Target, a WWE domain-containing protein from Umbelopsis: MANTRWVYASGSHWVNFDRSTSQAIEKLFYVGAAGWVHVRAFGGQVYVNAPACYVCASNGYRFTIARIIE

Starting antibody Fv: VH: QVQLVQSGAEVKKPGSSVKVSCKASGGTFSTSSIGWVRQAPGQGLEWVGSVIPNIGLTNYARKFQGRVTITADKSSNIAYMELTSLRFEDTAVYYCARRLGEEDDGIPIFYLGALDVWGQGTTVTVSS VL: QSALTQPPSASGSPGQSVTISCTGTYNDIGRRYHVSWYQQHAGKVPKLMIFEDSNRPSGVPDRFSGSKSGNTASLTVSGLQAEDEADYYCSSPDNSPKNSVFGGGTKLTVL

Co-folded model of the target and the binder:
């Protein structure tokens, strides 16, 4: 079975989420859900819409995320 | 227990605007998703749009783009739907509804396709 | 965008089973998007009967069951009772999937 991880866009680069965040996003993607995930890189709780491939930080800033299959 | 209570019926003229309120009590408001669904007389359910109150994030069905504004006031737990340039075919019952939420492995989530708590509906009649 | 097609009507006798179909325009229903079902009695607000294709919320009788195969979801009502006479709507996220779409509805008549 392929391993998956999630990344977010930071300028012109993709950056890995930490493992626990990536696993949380994968669960949201699997069940077709959105939720509020604590993300260390963003300093707190963010809104994650995994099926739509974005996150929205508390300041309203939206980041594209992507699913990587290895 | 979560309840959604909507504002009362409205009678409006073509070309005017209507703003319907939806007050949430019980449960979470700011981190939930509040959707709006309408139903014309004798017709089916039609999605209008939604808001995530905590961040003000909205999504509108393409049919309503440019005519609808959905907002939320976190301090009062009220969501609003405003529809402008009203037409006769906008006559409908307008429902607010909350997306079904739960906790999955310690993470609060809500399902994108499920609306579990519905307001009582607000009848908007567009008549000359 | 995606549309959900339901038969406009269905009927059955008390004690029988009836299945209502919901077919998407694209194969997305089968892979990424989960279907919900709503019951609406005349003059009443809709009630969520099934979410995530087959899950029943608390308080929904187990004679209501949902399934999904390929691009088609199904609601089966077994042991039909008179109070099951209502309109039934399927719903799923659209292709974005930031918005929702509803099927056109099925009027279930209990004969």
């Amino acid at each position: 079975m392929a391993n998956t991880r999630w990344v977010y866009a930071s300028g012109s680069h993709w950056v890995n989420f930490d493992r626990s965040t990536s696993q949380a996003i994968e669960k949201l993607f699997y069940v077709g859900a959105a939720g509020w995930v604590h993300v260390r890189a963003f300093g707190g709780q963010v809104y994650v819409n995994a099926p739509a491939c974005y996150v929205c930080a508390s300041n309203g800033y939206r980041f594209t995320i992507a699913r990587i299959i290895e | 227990q979560v309840q959604l209570v909507q504002s009362g019926a409205e009678v409006k003229k073509p070309g005017s605007s209507v703003k319907v309120s939806c007050k949430a009590s019980g449960g979470t408001f700011s981190t939930s998703s509040i959707g709006w669904v309408r139903q014309a007389p004798g017709q089916g359910l039609e999605w209008v749009g939604s808001v995530i109150p905590n961040i003000g994030l909205t999504n509108y069905a393409r049919k309503f783009q440019g005519r609808v504004t959905i907002t939320a006031d976190k301090s009062s737990n009220i969501a609003y739907m405003e529809l402008t340039s009203l037409r006769f075919e906008d006559t409908a019952v307008y429902y607010c509804a909350r997306r079904l939420g739960e906790e999955d492995d310690g993470i609060p989530i809500f399902y994108l396709g499920a609306l579990d708590v519905w307001g009582q509906g607000t009848t908007v009649t567009v008549s000359s | 965008q995606s549309a959900l097609t339901q038969p406009p009507s269905a009927s059955g006798s008390p004690g029988q089973s009836v299945t209502i179909s919901c077919t998407g325009t694209y194969n997305d229903i089968g892979r990424r998007y989960h279907v919900s079902w709503y019951q609406q009695h005349a003059g009443k607000v809709p009630k969520l009967m099934i979410f995530e294709d087959s899950n029943r919320p608390s308080g929904v009788p187990d004679r209501f069951s949902g399934s999904k195969s390929g691009n088609t979801a199904s609601l089966t009502v077994s042991g039909l009772q008179a109070e099951d006479e209502a309109d039934y709507y399927c719903s799923s996220p659209d292709n974005s999937p930031k918005n929702s779409v509803f099927g056109g509805g099925t009027k279930l008549t209990v004969l």

The site comprised target strand residues, including Ala34 to Trp36, Tyr47 and Tyr54, and helical residues around Leu28 and Pro51. CDR-H3 formed backbone hydrogen bonds with Gly32, Ala34 and Trp36, CDR-H2 covered the aromatic side chains, and VL reached Val31 and the Pro51 region.

All structures and binding outcomes were computed rather than measured. Each design was made from the best one so far, called the template. Binder residues are marked VH or VL and numbered sequentially along each chain; unmarked residues belong to the target.

## Design 1

VH phenylalanine 110, which touched Ala34 and Tyr47, was changed to leucine. The variant was predicted to engage the target more strongly than the starting Fv and became the template. Leucine kept the packing and backbone hydrogen bond with Ala34 but gave up Tyr47. VH Ile55 gained Ser58, while VH Leu112 lost Gly32 and VL Lys98 lost Ala52. The smaller side chain may have let the loops settle differently.

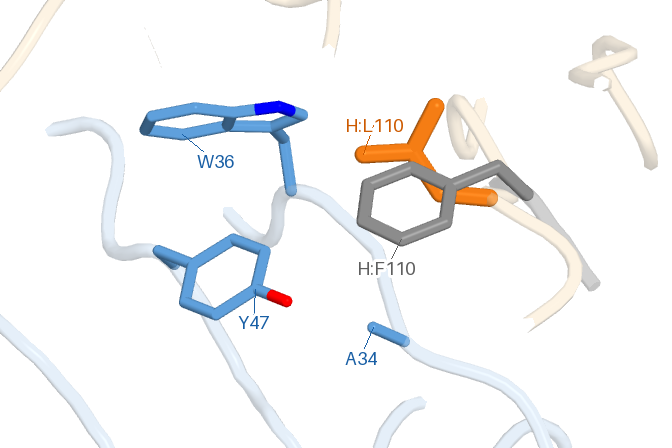
VH phenylalanine 110 (gray) to leucine (orange), with target Ala34, Trp36 and Tyr47 (blue). These views use one predicted model apiece and draw its polar contacts as dashes; the text follows the consensus of the predictions, so the two can differ.

## Design 2

VH aspartate 105 to glutamate, VH tyrosine 111 to asparagine and VH leucine 112 to proline were combined. The aspartate had formed a salt bridge with Lys27, the tyrosine had touched Val31, and the leucine Ala33 and Pro51. The set amounted to a large downgrade in predicted binding. No reliable complex emerged. Proline may have distorted CDR-H3, although no change was isolated.

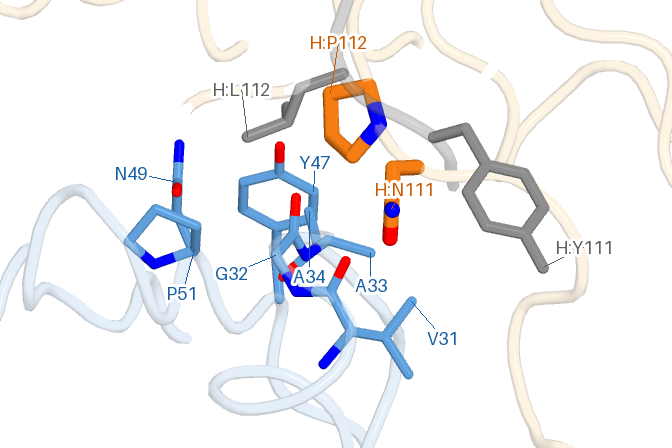
VH leucine 112 to proline and tyrosine 111 to asparagine, overlaid on the template pose near Val31, Ala33 and Pro51.

## Design 3

VL lysine 98, which lay against Tyr54 and near the like-charged Arg62, was changed to methionine. This counted as a heavy loss for modelled binding. The Fv could not be placed with confidence. Removing a potential repulsion might have been expected to help, so the contacts did not explain the result.

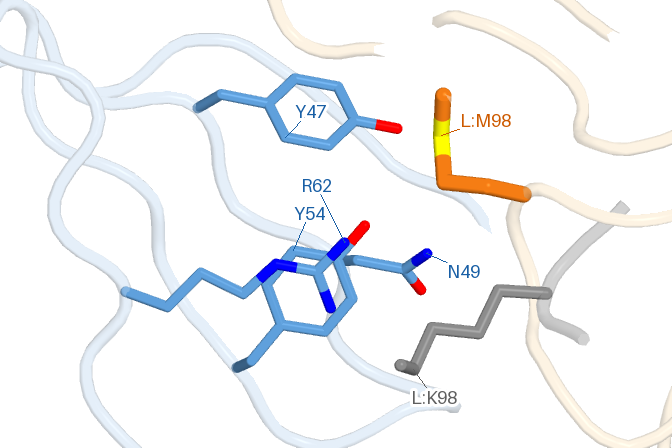
VL lysine 98 to methionine, overlaid on the template pose near Tyr54 and Arg62.

## Design 4

VL arginine 32, which rested on Phe29, was changed to proline. Of the two, the template was by far the better predicted binder. The variant's position was uncertain; proline may have both removed the contact and bent CDR-L1.

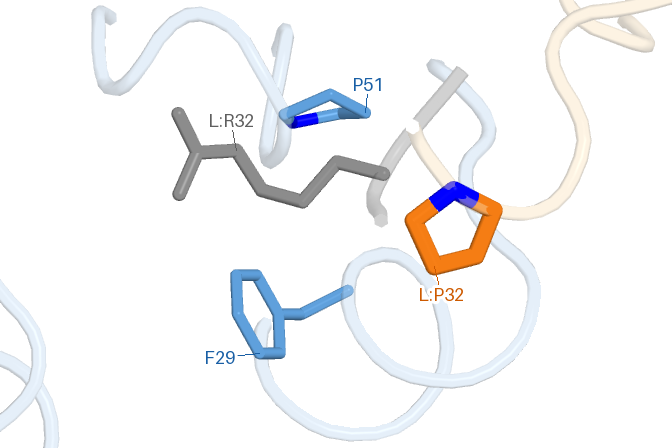
VL arginine 32 to proline, overlaid on the template pose near Phe29 and Pro51.

## Design 5

VL lysine 98, the neighbor of Tyr54 and Arg62, was changed to glycine. The variant was predicted to engage the target far less strongly than the template. No dependable pose was found. Since neither methionine nor glycine could substitute, the lysine's charged tip may have mattered in a way the contacts did not show.

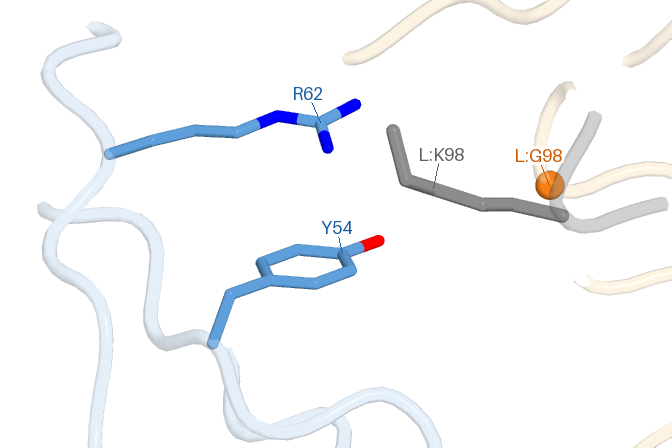
VL lysine 98 to glycine, overlaid on the template pose near Tyr54 and Arg62.

## Design 6

This design combined VH asparagine 59 to arginine, VH isoleucine 109 to threonine and VL glutamate 52 to glutamine. The isoleucine had packed against Leu28, while the asparagine had grazed Arg62 and the glutamate Val31 and Gly32. The result was a major downgrade in computed binding. The complex was poorly defined. Weaker hydrophobic packing or a positive charge beside Arg62 could have contributed.

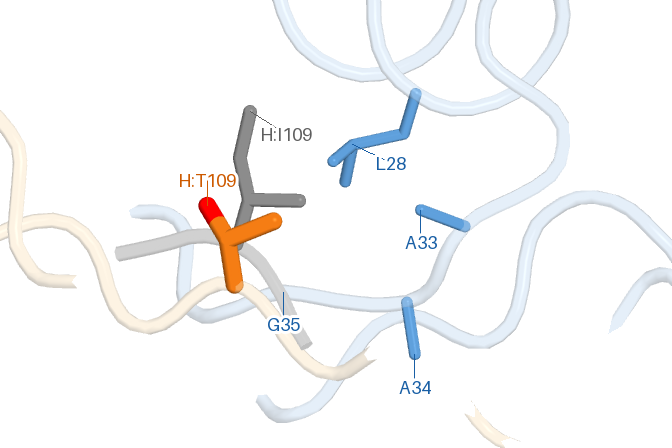
VH isoleucine 109 to threonine, overlaid on the template pose near Leu28 and Gly35.

## Design 7

VH leucine 57, which contacted Tyr47, Tyr54 and Cys56, was changed to isoleucine. This ranked as a large loss for predicted binding. New contacts could not be assigned reliably. The two residues are isomers, so the patch probably depended on side-chain shape as well as hydrophobicity.

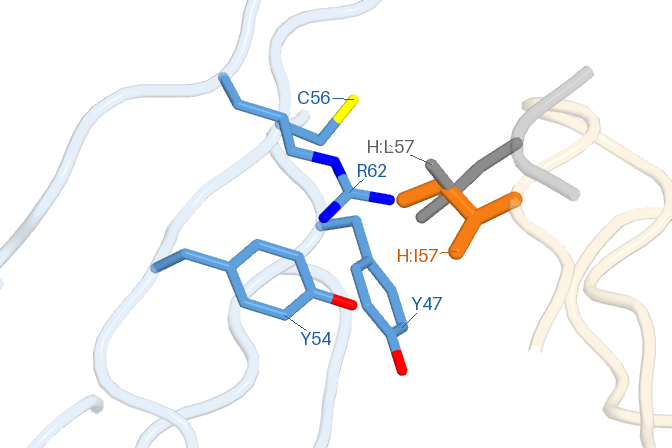
VH leucine 57 to isoleucine, with Tyr47, Tyr54 and Cys56.

## Design 8

VL tyrosine 33, which only brushed Pro51, was changed to alanine. Between template and variant, the prediction strongly favored the template. The variant had no well-defined placement. So slight a contact hardly explained this, and the side chain may instead have supported the surrounding loops.

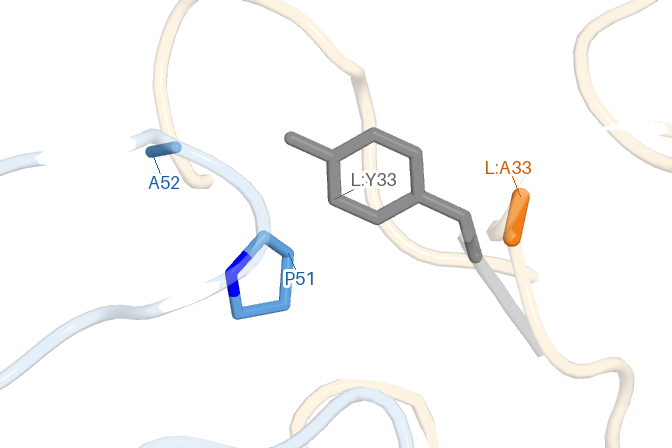
VL tyrosine 33 to alanine, with Pro51 and Ala52.

## Design 9

VH leucine 110, which packed against Ala34 and bonded to its backbone, was changed to tyrosine. In the model, the variant engaged the target less strongly than the template. The hydrogen bond survived without the packing, and VH Ile52 lost Trp36, although VH Leu112 regained Gly32. With phenylalanine also behind leucine, the position seemed to suit a smaller aliphatic group.

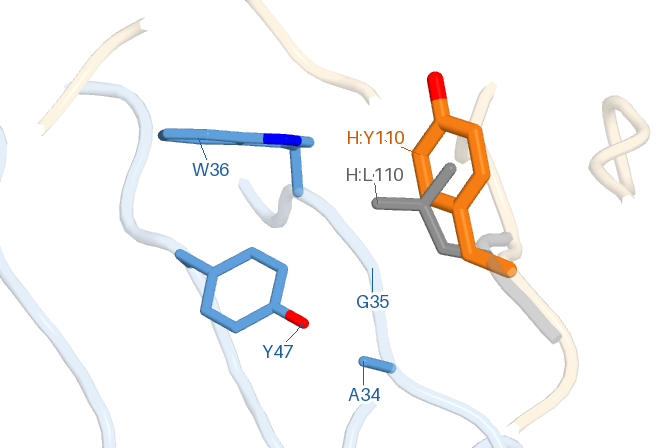
VH leucine 110 to tyrosine, with Ala34, Trp36 and Tyr47.

## Design 10

VH leucine 57 to isoleucine was joined by VH asparagine 59 to glycine and VL tyrosine 33 to phenylalanine. The leucine had met Tyr47, Tyr54 and Cys56; the others had skimmed Arg62 and Pro51, respectively. Together they were a steep downgrade in predicted binding. No trustworthy pose resulted. The isoleucine, damaging alone in design 7, may have sufficed.

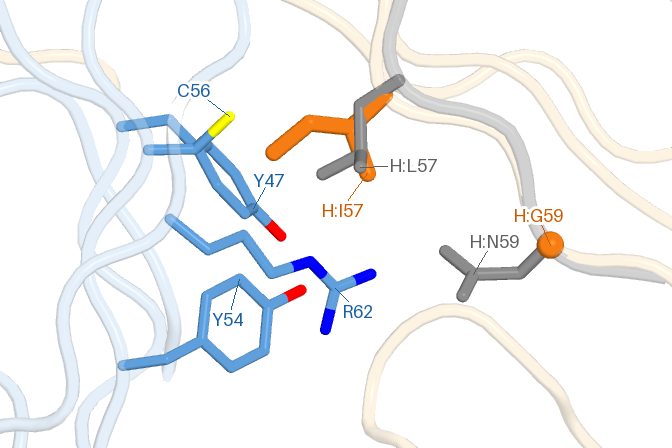
VH leucine 57 to isoleucine and asparagine 59 to glycine, overlaid on the template pose near Tyr47, Tyr54 and Arg62.

## Design 11

VH asparagine 54, which lay on Trp36, was changed to aspartate. This was a loss for modelled binding. The interface remained uncertain, but partly burying a charge against the indole ring was a plausible cost.

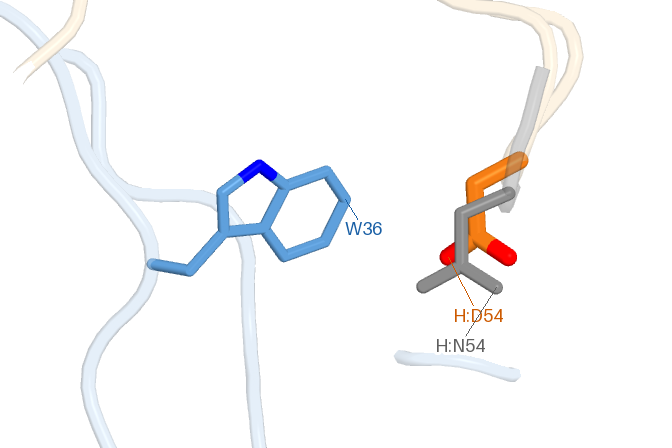
VH asparagine 54 to aspartate, with Trp36.

## Design 12

VH leucine 112, which touched Ala33 and Pro51, was changed to arginine. Of the pair, the template was predicted to bind much better. The variant lacked a convincing pose, and a long, charged side chain probably fitted this small nonpolar surface poorly.

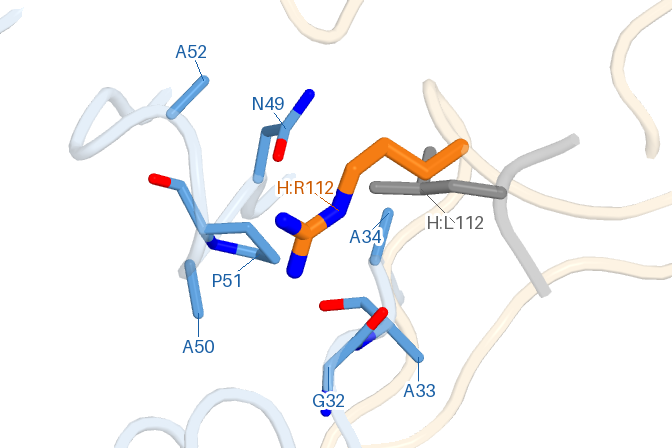
VH leucine 112 to arginine, overlaid on the template pose near Ala33 and Pro51.

## Design 13

VH aspartate 105, the salt-bridge partner of Lys27, was changed to asparagine. The variant was computed to engage the target far less strongly than the template. Its contacts were unresolved. Asparagine preserves size while removing charge, which suggested that the charge mattered.

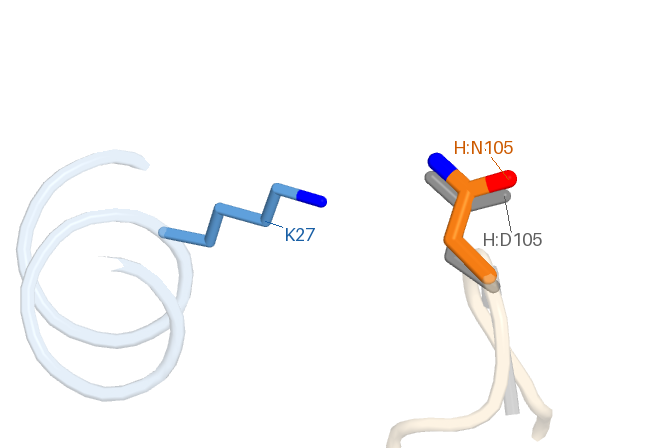
VH aspartate 105 to asparagine, with Lys27.

## Design 14

The changes were VH isoleucine 55 to leucine, VL tyrosine 33 to leucine and VL asparagine 95 to methionine. The isoleucine had contacted Trp36, Tyr47, Cys56 and Ser58, the tyrosine had grazed Pro51, and the asparagine had no consistent partner. The combination was a severe downgrade in predicted binding. No reliable arrangement emerged. Reshaping the well-packed isoleucine was a possible but unisolated cause.

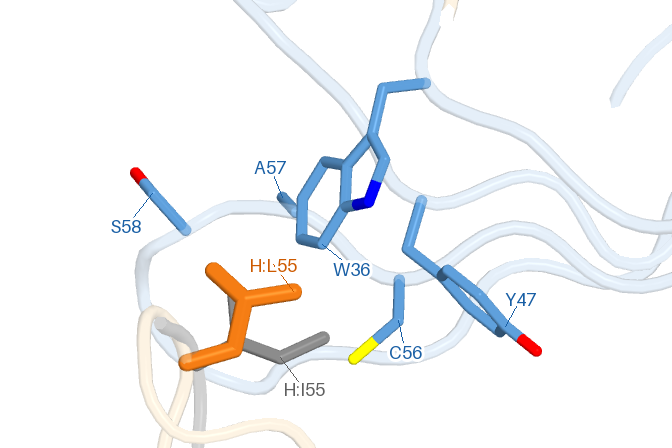
VH isoleucine 55 to leucine, overlaid on the template pose near Trp36, Tyr47, Cys56 and Ser58.

## Design 15

VH proline 108, which lay against Trp36 and shared a backbone hydrogen bond with it, was changed to valine. This was a large win for predicted binding, and the variant became the template. Valine kept both interactions, and VH Ile107 gained contact with Leu28. Valine favors extended backbones and may have helped CDR-H3 align with the target strand.

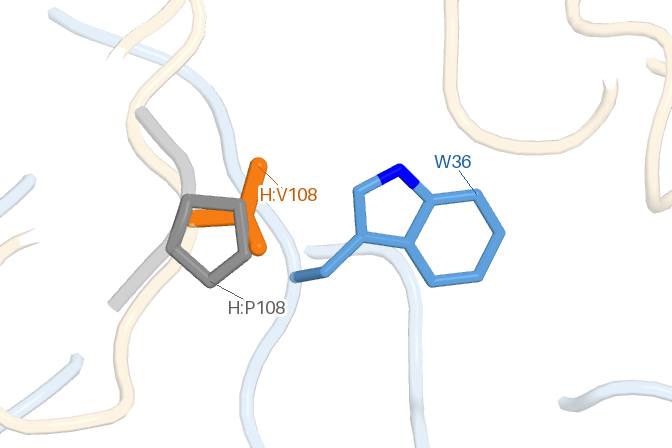
VH proline 108 to valine, with Trp36.

## Design 16

VH serine 33 to aspartate, VH isoleucine 52 to valine and VH asparagine 54 to leucine were combined. The serine had no persistent contact, the isoleucine had touched Trp36 and Tyr47, and the asparagine Trp36. Of the two designs, the variant was the better predicted binder and became the template. Valine and leucine retained those partners, aspartate brushed Tyr47, and VH Leu110 gained Gly35. A less polar neighbor for Trp36 may have helped, but the contributions could not be separated.

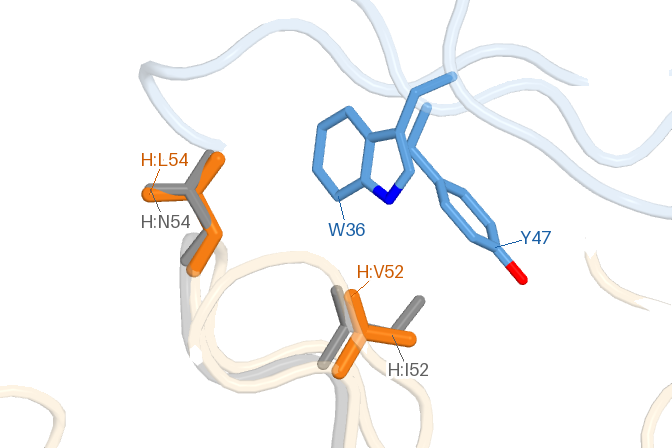
VH isoleucine 52 to valine and asparagine 54 to leucine, with Trp36 and Tyr47.

## Design 17

VL tyrosine 33, by now without a stable target contact, was changed to methionine. The variant was predicted to engage the target about as strongly as the template, which was retained. Methionine likewise made no lasting contact, while VL Arg32 gained Tyr30. It may have supplied bulk that alanine lacked, although the templates differed.

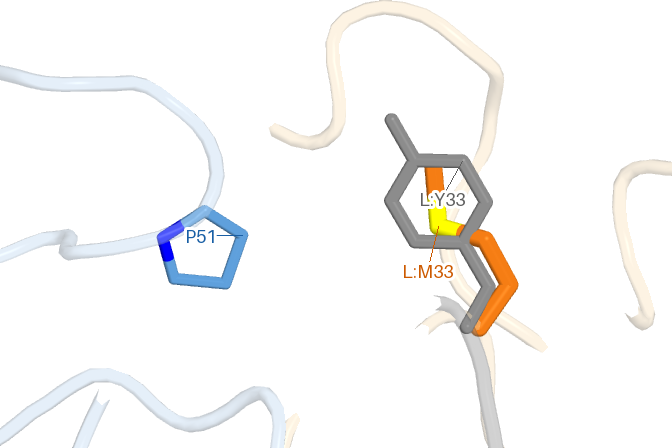
VL tyrosine 33 to methionine, with Pro51.

## Design 18

This design combined VH leucine 54 to phenylalanine, VH tyrosine 111 to isoleucine and VH leucine 112 to methionine. The first had touched Trp36, the second had skimmed Val31 and Ala33, and the third had covered Ala33, Ala34 and Pro51. The set was a large downgrade in modelled binding. With no secure pose, the cause stayed unclear, though crowding at Trp36 or a poorer CDR-H3 fit was possible.

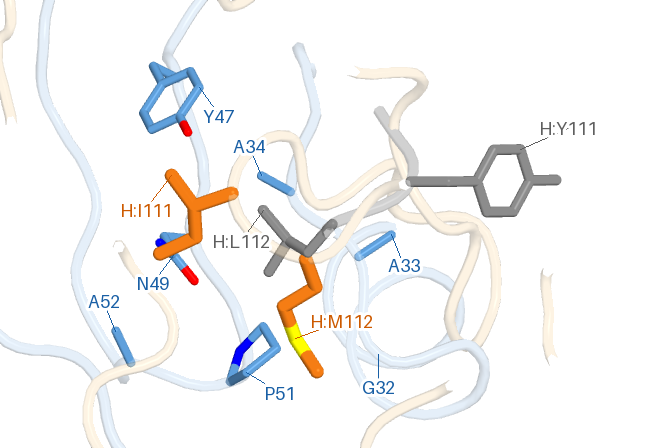
VH leucine 112 to methionine and tyrosine 111 to isoleucine, overlaid on the template pose near Ala33, Ala34 and Pro51.

## Final design and target preferences

Design 16 was the best overall and was predicted to bind far better than the starting Fv. Its changes all lay in VH: serine 33 to aspartate, isoleucine 52 to valine, asparagine 54 to leucine, proline 108 to valine and phenylalanine 110 to leucine.

Final sequence: VH: QVQLVQSGAEVKKPGSSVKVSCKASGGTFSTSDIGWVRQAPGQGLEWVGSVVPLIGLTNYARKFQGRVTITADKSSNIAYMELTSLRFEDTAVYYCARRLGEEDDGIVILYLGALDVWGQGTTVTVSS VL: QSALTQPPSASGSPGQSVTISCTGTYNDIGRRYHVSWYQQHAGKVPKLMIFEDSNRPSGVPDRFSGSKSGNTASLTVSGLQAEDEADYYCSSPDNSPKNSVFGGGTKLTVL

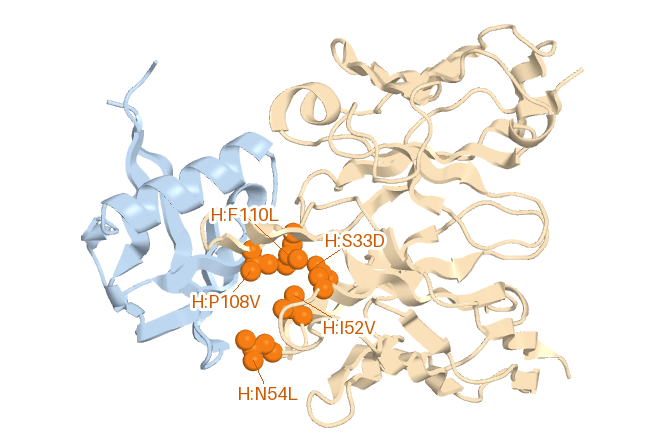
The final complex, with the target pale blue, the binder pale orange and side chains that differ from the start as orange spheres.

The predictions favored a CDR-H3 that paired its backbone with Ala34 and Trp36, with valine over proline at VH 108 and leucine over phenylalanine or tyrosine at VH 110. Aliphatic side chains carried much of the remaining interface: VH Ile107 and VH Ile109 on Leu28, VH Leu112 on Ala33 and Pro51, and VH 52, 54, 55 and 57 across Trp36, Tyr47 and Tyr54. Acidic character near Lys27 was also favored, with aspartate preferred to asparagine at VH 105, although VH Asp104 made the salt bridge in the final model.

The predictions argued against aspartate at VH 54, arginine at VH 112 and even isoleucine at VH 57. In the light chain, they favored keeping VL Arg32, VL Lys98 and a sizeable side chain at VL 33.